# A nanobody interface with the bacterial UPF0102 protein DRQ17_01990

Target, UPF0102 protein DRQ17_01990: MVHAPYTGGHSDLSPKYRDIGEKTAVDFLLKKGYKILEKNFRFGKLEVDIIALKNDTIVFVEVKRREKSDFGSPEEFVDARKQRRVMKVAKFYMSRNGLFDTHHVRFDVISITGEEILHIEGAYREH

Starting nanobody (VHH): QVQLQESGGGLEQPGGSLRLSCATSGVAVSALLTGWYRQAPGKQRELVATFLSPAFIKYADFVEGRFTISRDNAKNTVYLQMNGLRPEDTAVYYCHAEYGEEDAELPDQYWGQGTQVTVSS

Here is the predicted structure of the unmutated complex.
């Protein structure tokens, strides 16, 4: 059980969580049987909210919080520039850890609107 | 402007220990892929250990469990704890870092000046 300290910053629980949306997404993924490998992963100017594992698939997850449902294609939750940055992180993460030979790669979005959680598996892919 | 400064090298006897430090400035060390390389005279620089994240640490086969890489984010420093030193570990040890850029195909790379480790026979 993680307690929120009374400090004054945005992230009070380093290195666990940056905000409530990310905690909600992690808890959701854990309940769906994912193993969490990284939270708030940084590699230079490149960042990914969650890196997770399920079976033989490494999943790079972007978490989006919204005030209202604003549905279109799943790719509208993460713009093209962000998609390219996340795919670049995936390339380095997989190659540096020798994971390409043993694991598949997937890019997901978790969208949180109030109490609703929408998990879009394979929201975008390298073309 | 990532800068890397190694320290902690020196002369040791076989079986001895040294702890190398790599003080990092210009960026949070947690935003880097960091590692240690070594180069003996007349040989090519070779990987010793890399630290991508607490979940993913890689060692060269020759390390054989004798060295441990670690990262202290509060001190912005990477360490290499070297135990069970052997004469063949004699080399200049270099701190290395990679920094991901949005507009570059390859990450930016940074090297320290090196610190000499000498293990007598």
């Amino acid at each position: 059980m993680v307690h929120a300290p009374y400090t004054g910053g945005h992230s009070d629980l380093s290195p666990k969580y940056r905000d409530i949306g990310e905690k909600t997404a992690v808890d959701f993924l854990l309940k769906k049987g994912y193993k969490i490998l990284e939270k708030n992963f940084r590699f230079g100017k490149l960042e990914v909210d969650i890196i997770a594992l399920k079976n033989d698939t490494i999943v790079f997850v972007e978490v989006k919080r919204r005030e209202k449902s604003d549905f279109g294609s799943p790719e509208e939750f993460v713009d093209a520039r962000k998609q390219r940055r996340v795919m670049k992180v995936a390339k380095f993460y997989m190659s540096r850890n020798g994971l390409f030979d043993t694991h598949h790669v997937r890019f997901d979005v978790i969208s949180i609107t109030g109490e609703e959680i929408l998990h879009i598996e394979g929201a975008y892919r390298e073309h | 402007q990532v800068q890397l400064q190694e320290s902690g090298g020196g002369l040791e006897q076989p079986g001895g220990s040294l702890r190398l430090s790599c003080a990092t400035s210009g960026v949070a060390v947690s935003a880097l892929l960091t590692g240690w390389y070594r180069q003996a005279p007349g040989k090519q620089r070779e990987l010793v250990a890399t630290f991508l994240s607490p979940a993913f640490i890689k060692y060269a086969d020759f390390v054989e469990g004798r060295f441990t890489i670690s990262r202290d984010n509060a001190k912005n420093t990477v360490y290499l704890q070297m135990n069970g030193l052997r004469p063949e570990d004699t080399a200049v040890y270099y701190c290395h870092a990679e920094y991901g850029e949005e507009d570059a195909e390859l990450p930016d790379q940074y090297w320290g000046q090196g610190t000499q480790v000498t293990v007598s026979s």

The target site had an aromatic centre (Phe41, Phe43, Phe92 and Tyr93), a loop at Gly44 and Lys45, and a basic helical stretch carrying Arg81, Arg85, Lys88, Lys91 and Arg96. All three nanobody CDRs engaged it. The structures and binding outcomes described here were computed, with no affinity measurements behind them.

Numbering is sequential along each chain and follows no antibody scheme. Residues below belong to the nanobody unless marked as the target's.

## The target loop and the CDR2 edge

The first variant combined Ala31Asp, Gly100Leu and Glu101Asp. Ala31 in CDR1 had rested against target Arg42, while in CDR3 Gly100 had formed a backbone hydrogen bond, and Glu101 a salt bridge, with target Lys45. The combination was predicted to be harmful, so the starting sequence remained the working design. Asp31 paired with target Arg42 and Leu100 reached target Phe43, Leu46 and Lys88, but both bonds to target Lys45 disappeared. The shorter Asp101 may have lacked the necessary reach, although no single substitution could be blamed.

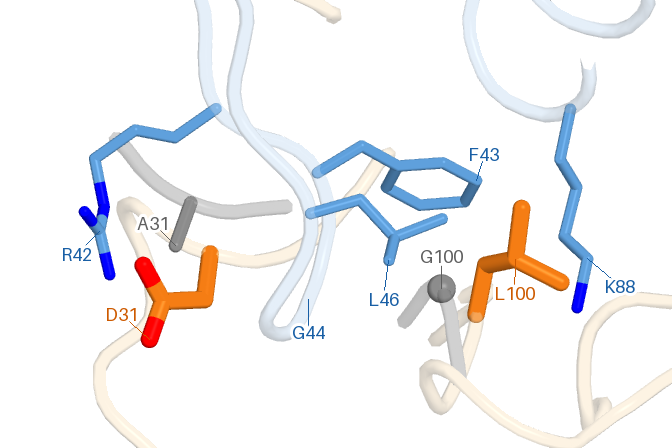
Gly100Leu and Ala31Asp, with old side chains in gray, new ones in orange, and target Arg42, Phe43, Gly44, Leu46 and Lys88 in blue. In every panel, a dashed line is a polar contact in that particular model; the text goes by what most predictions agree on, which may be fewer bonds.

Ser30Lys was paired with Phe56Leu. Ser30 had only grazed target Arg42, whereas Phe56 in CDR2 had covered target Leu37, Tyr93, Asn97 and Leu99. Predicted to be harmless but no improvement, the pair was not kept. Lys30 stayed peripheral and Leu56 retained only target Tyr93 and Asn97, suggesting that this edge did not require an aromatic ring.

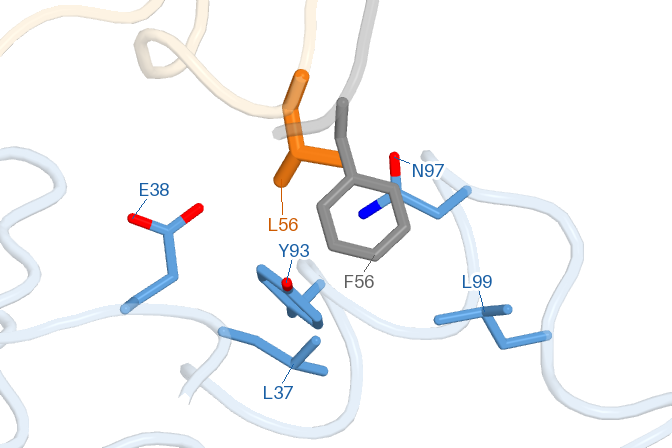
Phe56Leu beside target Leu37, Tyr93, Asn97 and Leu99.

## The basic helix and the periphery

Leu106Glu replaced a CDR3 residue that had no stable contact with the target. It was predicted to be helpful and entered the working design. Glu106 found no lasting partner either, so direct contacts did not explain the gain. Longer-range attraction between the new carboxylate and the target's basic helix was one possibility.

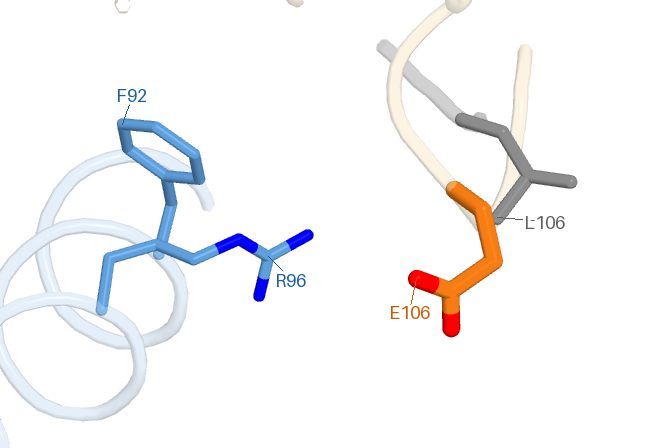
Leu106Glu with target Phe92 and Arg96.

Glu102Asp shortened a side chain that had formed salt bridges with target Arg81 and Arg85. The prediction was neutral, and the working design was unchanged. Asp102 preserved both bridges and a backbone hydrogen bond to target Lys88, while Glu106 paired with target Lys91. Either acid apparently reached these flexible arginines.

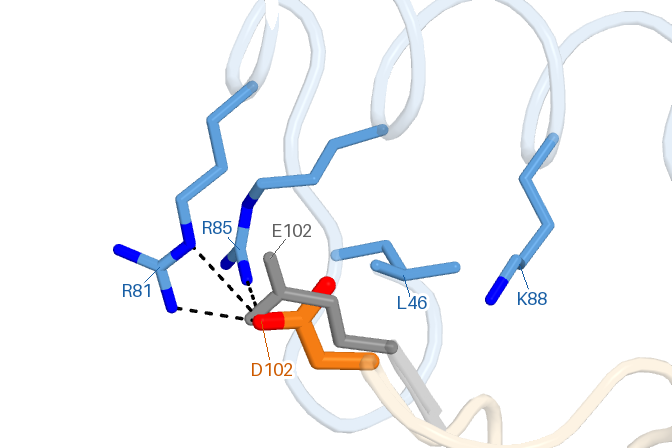
Glu102Asp among target Leu46, Arg81, Arg85 and Lys88.

Tyr59Ile altered a CDR2 residue with no persistent target partner. It was predicted to be harmless, offered no gain and was set aside. Ile59 also stayed out of the interface, which probably accounted for the indifference.

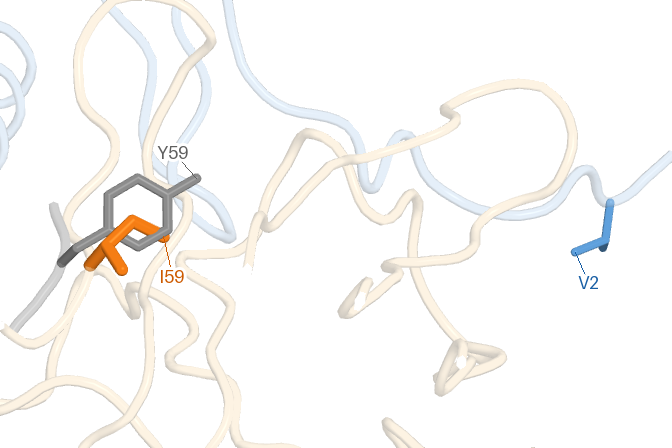
Tyr59Ile with target Val2.

## The aromatic centre and its flanks

Gly100Ile was combined with Glu102Asp. Gly100 had bonded to the backbone of target Lys45, and Glu102 had bridged target Arg81 and Arg85. Together they were predicted to make little difference, and neither was retained. Ile100 kept the backbone bond and added contacts with target Phe43, Leu46 and Lys88, but Tyr99 and Glu101 lost their hold on target Lys45. The gains and losses may have cancelled.

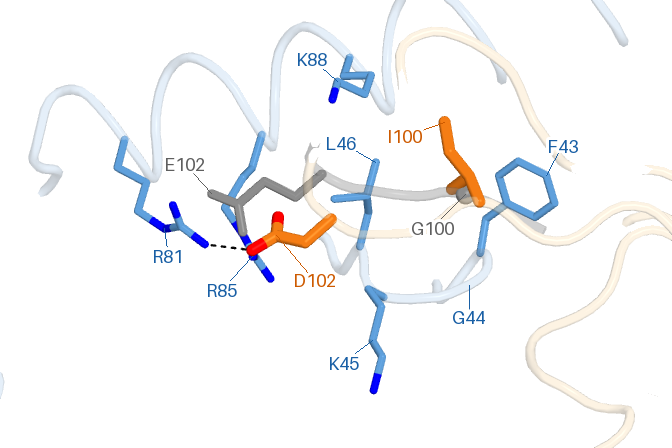
Glu102Asp and Gly100Ile with target Phe43, Lys45, Leu46, Arg81, Arg85 and Lys88.

The next variant carried Ala31Met, Phe56Asn and Gly100Ile. Ala31 had touched target Arg42 and Gly44, Phe56 the patch around target Tyr93, and Gly100 the backbone of target Lys45. This set was predicted to be helpful, and all three substitutions were carried forward. Met31 lay against target Gly44, Asn56 hydrogen-bonded to target Asn97, and Ile100 nestled against target Phe43, Leu46 and Phe92. Glu106 gained a salt bridge to target Lys91, while Glu101 lost its bridge to target Lys45. Nonpolar burial at the centre together with a polar match at the edge plausibly helped, though the contributions could not be separated.

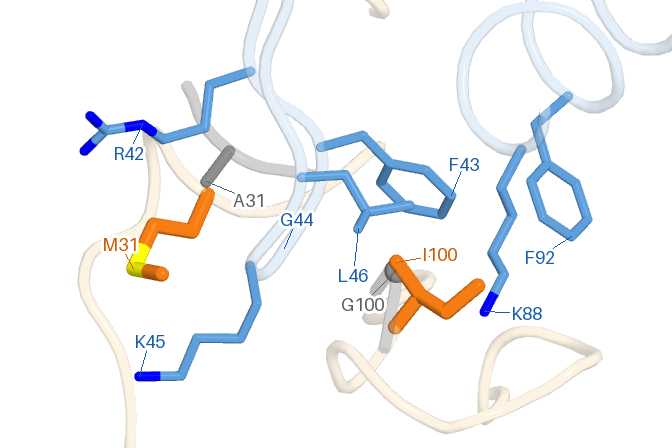
Gly100Ile and Ala31Met with target Arg42, Phe43, Gly44, Leu46 and Phe92.

Glu102Asp was then made alone on this background, where Glu102 had bridged target Arg81 and Arg85 and leaned on target Lys45. It was again predicted to be harmless without benefit, and was not adopted. Both salt bridges survived, consistent with charge mattering more than length here.

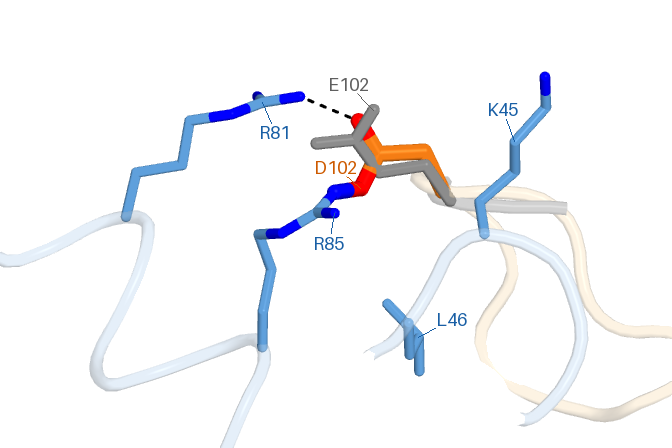
Glu102Asp near target Lys45, Leu46, Arg81 and Arg85.

Another variant joined Leu33Phe to Glu102Asp. Leu33 in CDR1 had contacted target Phe43 and Arg96, and Glu102 had held target Arg81 and Arg85. The pair, predicted to be helpful, became part of the working design. Phe33 kept the leucine's partners and added target Phe41, Lys58 gained a hydrogen bond to target Asn97, and Asp102 bridged only target Arg85. Because Glu102Asp alone had been neutral on the same background, the gain likely came from Phe33, whose broad ring could cover more of the aromatic centre.

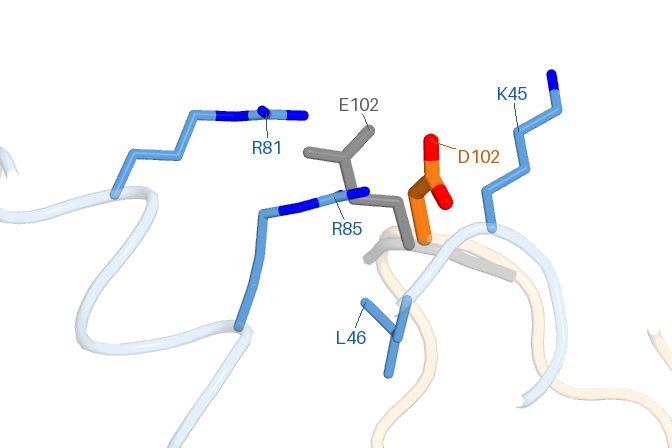
Glu102Asp with target Lys45, Leu46, Arg81 and Arg85.

Phe33Ile, Tyr99Gly and Ile100Met were introduced together. Phe33 had lain on target Phe41, Phe43 and Arg96, Tyr99 on target Gly44, and Ile100 on target Phe43, Leu46, Lys88 and Phe92. The variant was predicted to be very harmful and was discarded. The nanobody shifted, and none of the new residues kept a stable contact. Removing two rings and making CDR3 more flexible may have undone the central fit.

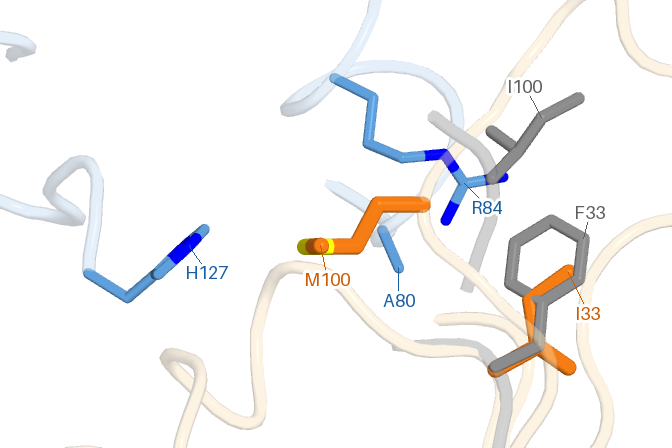
Ile100Met and Phe33Ile, with the old binder laid onto the new pose, near target Ala80, Arg84 and His127.

Met31Gly, Asn56Phe and Ile100Leu followed. Met31 had spanned target Arg42, Gly44 and Lys45, Asn56 had bonded to target Asn97, and Ile100 had occupied the nonpolar centre. These too were predicted to be strongly harmful and were dropped. Leu100 kept the isoleucine's partners and Phe56 regained its original patch, but Gly31 retained only a backbone bond to target Gly44. Links from Lys58, Asp102 and Glu106 to target Asn97, Lys88 and Lys91, respectively, also vanished. These scattered losses may have outweighed the restored hydrophobic contact.

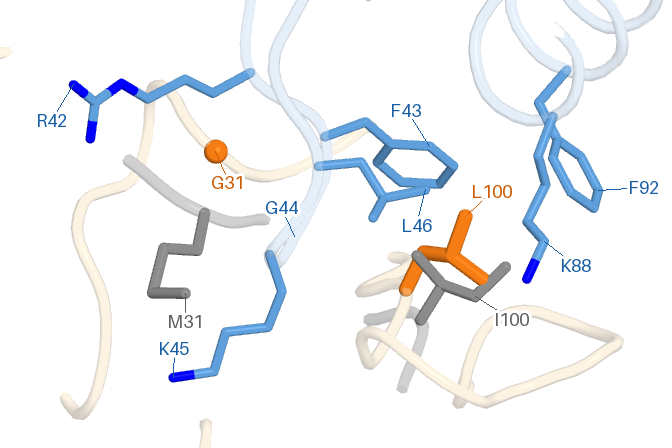
Ile100Leu and Met31Gly with target Arg42, Phe43, Gly44, Lys45, Leu46, Lys88 and Phe92.

## Around target Glu38 and Gly44

Ser53Asp was coupled with Asp102Glu. Ser53 in CDR2 had hydrogen-bonded to target Glu38 and touched target Phe41, while Asp102 had paired with target Arg85. The predicted effect was severely harmful, and the working design stood. Asp53 placed a negative charge beside target Glu38, whereas Glu102 maintained the salt bridge. Repulsion at position 53 was the likelier cause, since the two acids had previously been interchangeable at 102.

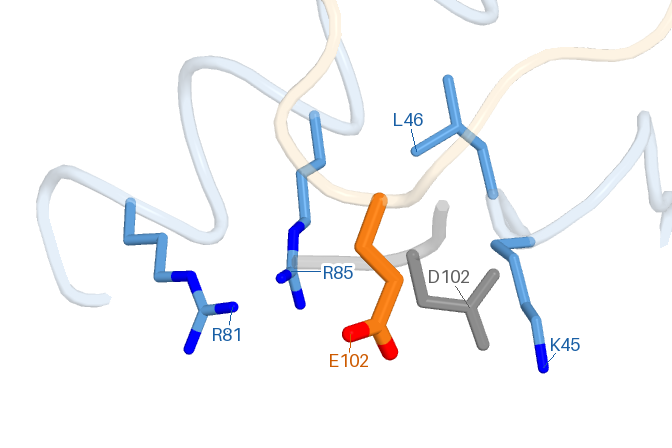
Asp102Glu beside target Lys45, Leu46, Arg81 and Arg85.

Tyr99Arg changed a residue whose only steady partner had been target Gly44. On its own it was predicted to be very harmful, and it was rejected. The nanobody adopted a different pose in which Arg99 had no lasting contact. The tyrosine may have supported the shape of CDR3, and a positive charge may have been unwelcome near so basic a surface.

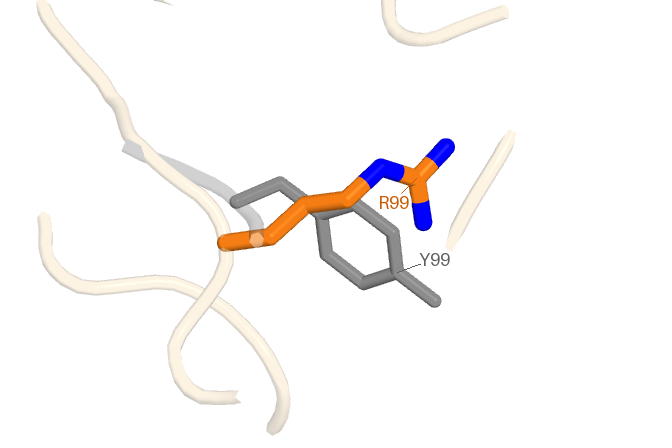
Tyr99Arg, with the old binder laid onto the new pose.

Ser53Thr added a methyl group to the serine that had engaged target Glu38 and Phe41. It was predicted to be harmful and was not kept. Thr53 preserved the hydrogen bond, but its neighbours rearranged: Phe33 moved from target Phe41 to target Phe92, Leu52 left target Arg96, and Lys58 lost its bond to target Asn97. The position seemed to have little room for a branched side chain.

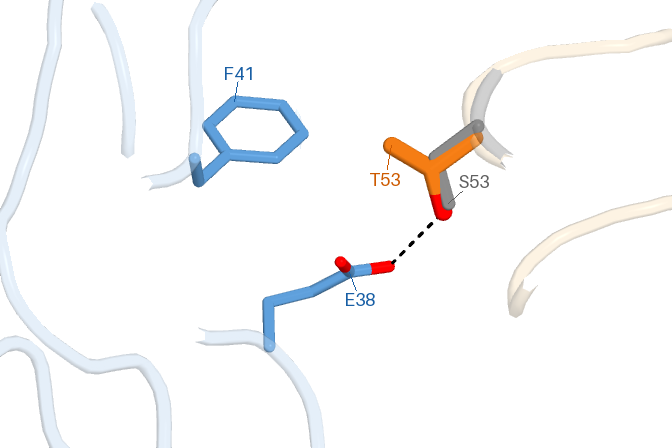
Ser53Thr with target Glu38 and Phe41, the old binder laid onto the new pose.

## Contacts across the three CDRs

Phe33Leu, Asn56Thr and Glu106Asp altered one residue in each CDR. Phe33 had covered target Phe41, Phe43 and Arg96, Asn56 had bonded to target Asn97, and Glu106 had paired with target Lys91. Predicted to be highly harmful, the set was abandoned. The nanobody could not be placed reliably on the target, so no contacts were available to explain the result.

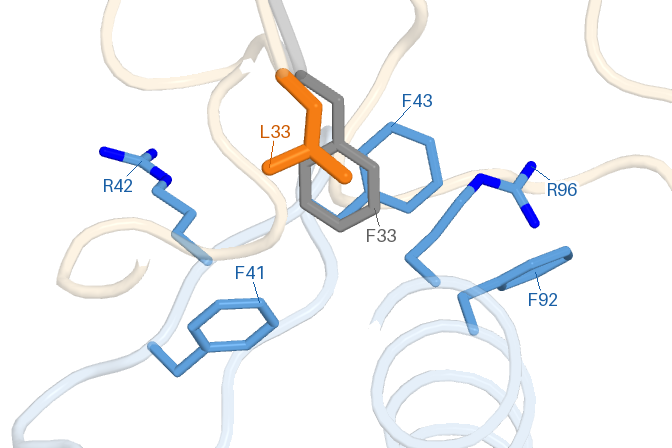
Phe33Leu, with the variant laid onto the earlier design's pose, beside target Phe41, Arg42, Phe43, Phe92 and Arg96.

## The interface as a whole

The best design carried Ala31Met, Leu33Phe, Phe56Asn, Gly100Ile, Glu102Asp and Leu106Glu. It was predicted to be far better than the starting nanobody, and its interface was modelled with confidence.

Final sequence: QVQLQESGGGLEQPGGSLRLSCATSGVAVSMLFTGWYRQAPGKQRELVATFLSPANIKYADFVEGRFTISRDNAKNTVYLQMNGLRPEDTAVYYCHAEYIEDDAEEPDQYWGQGTQVTVSS

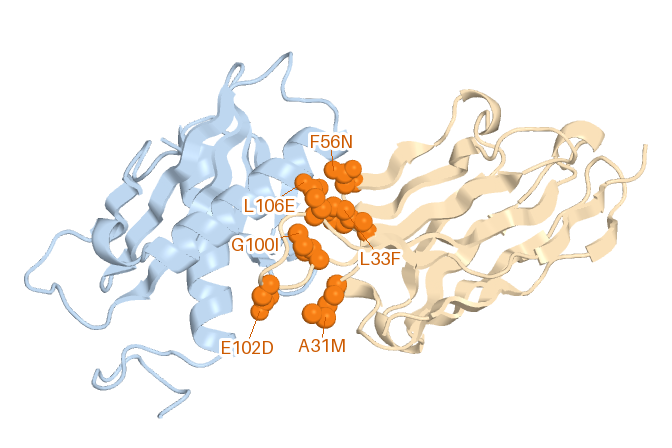
The final complex, with the target in pale blue, the nanobody in pale orange and the side chains that differ from the start as orange spheres.

The predictions favored a hydrophobic core over target Phe41, Phe43 and Phe92, built from an aromatic ring at 33, isoleucine at 100 and the unchanged Pro107, with Met31 and Tyr99 against the target loop. Around it they favored acids facing the basic helix: Glu98 at target Arg96, either acid at 102 at target Arg85, and Glu106 at target Lys91. In CDR2 they favored a small, uncharged serine at 53 beside target Glu38 and a polar Asn56 beside target Asn97, although support for Met31, Asn56 and Ile100 came only from combined substitutions. They argued against negative charge or branching at 53, arginine at 99, and combinations that stripped bulk from 31, 33 or 99.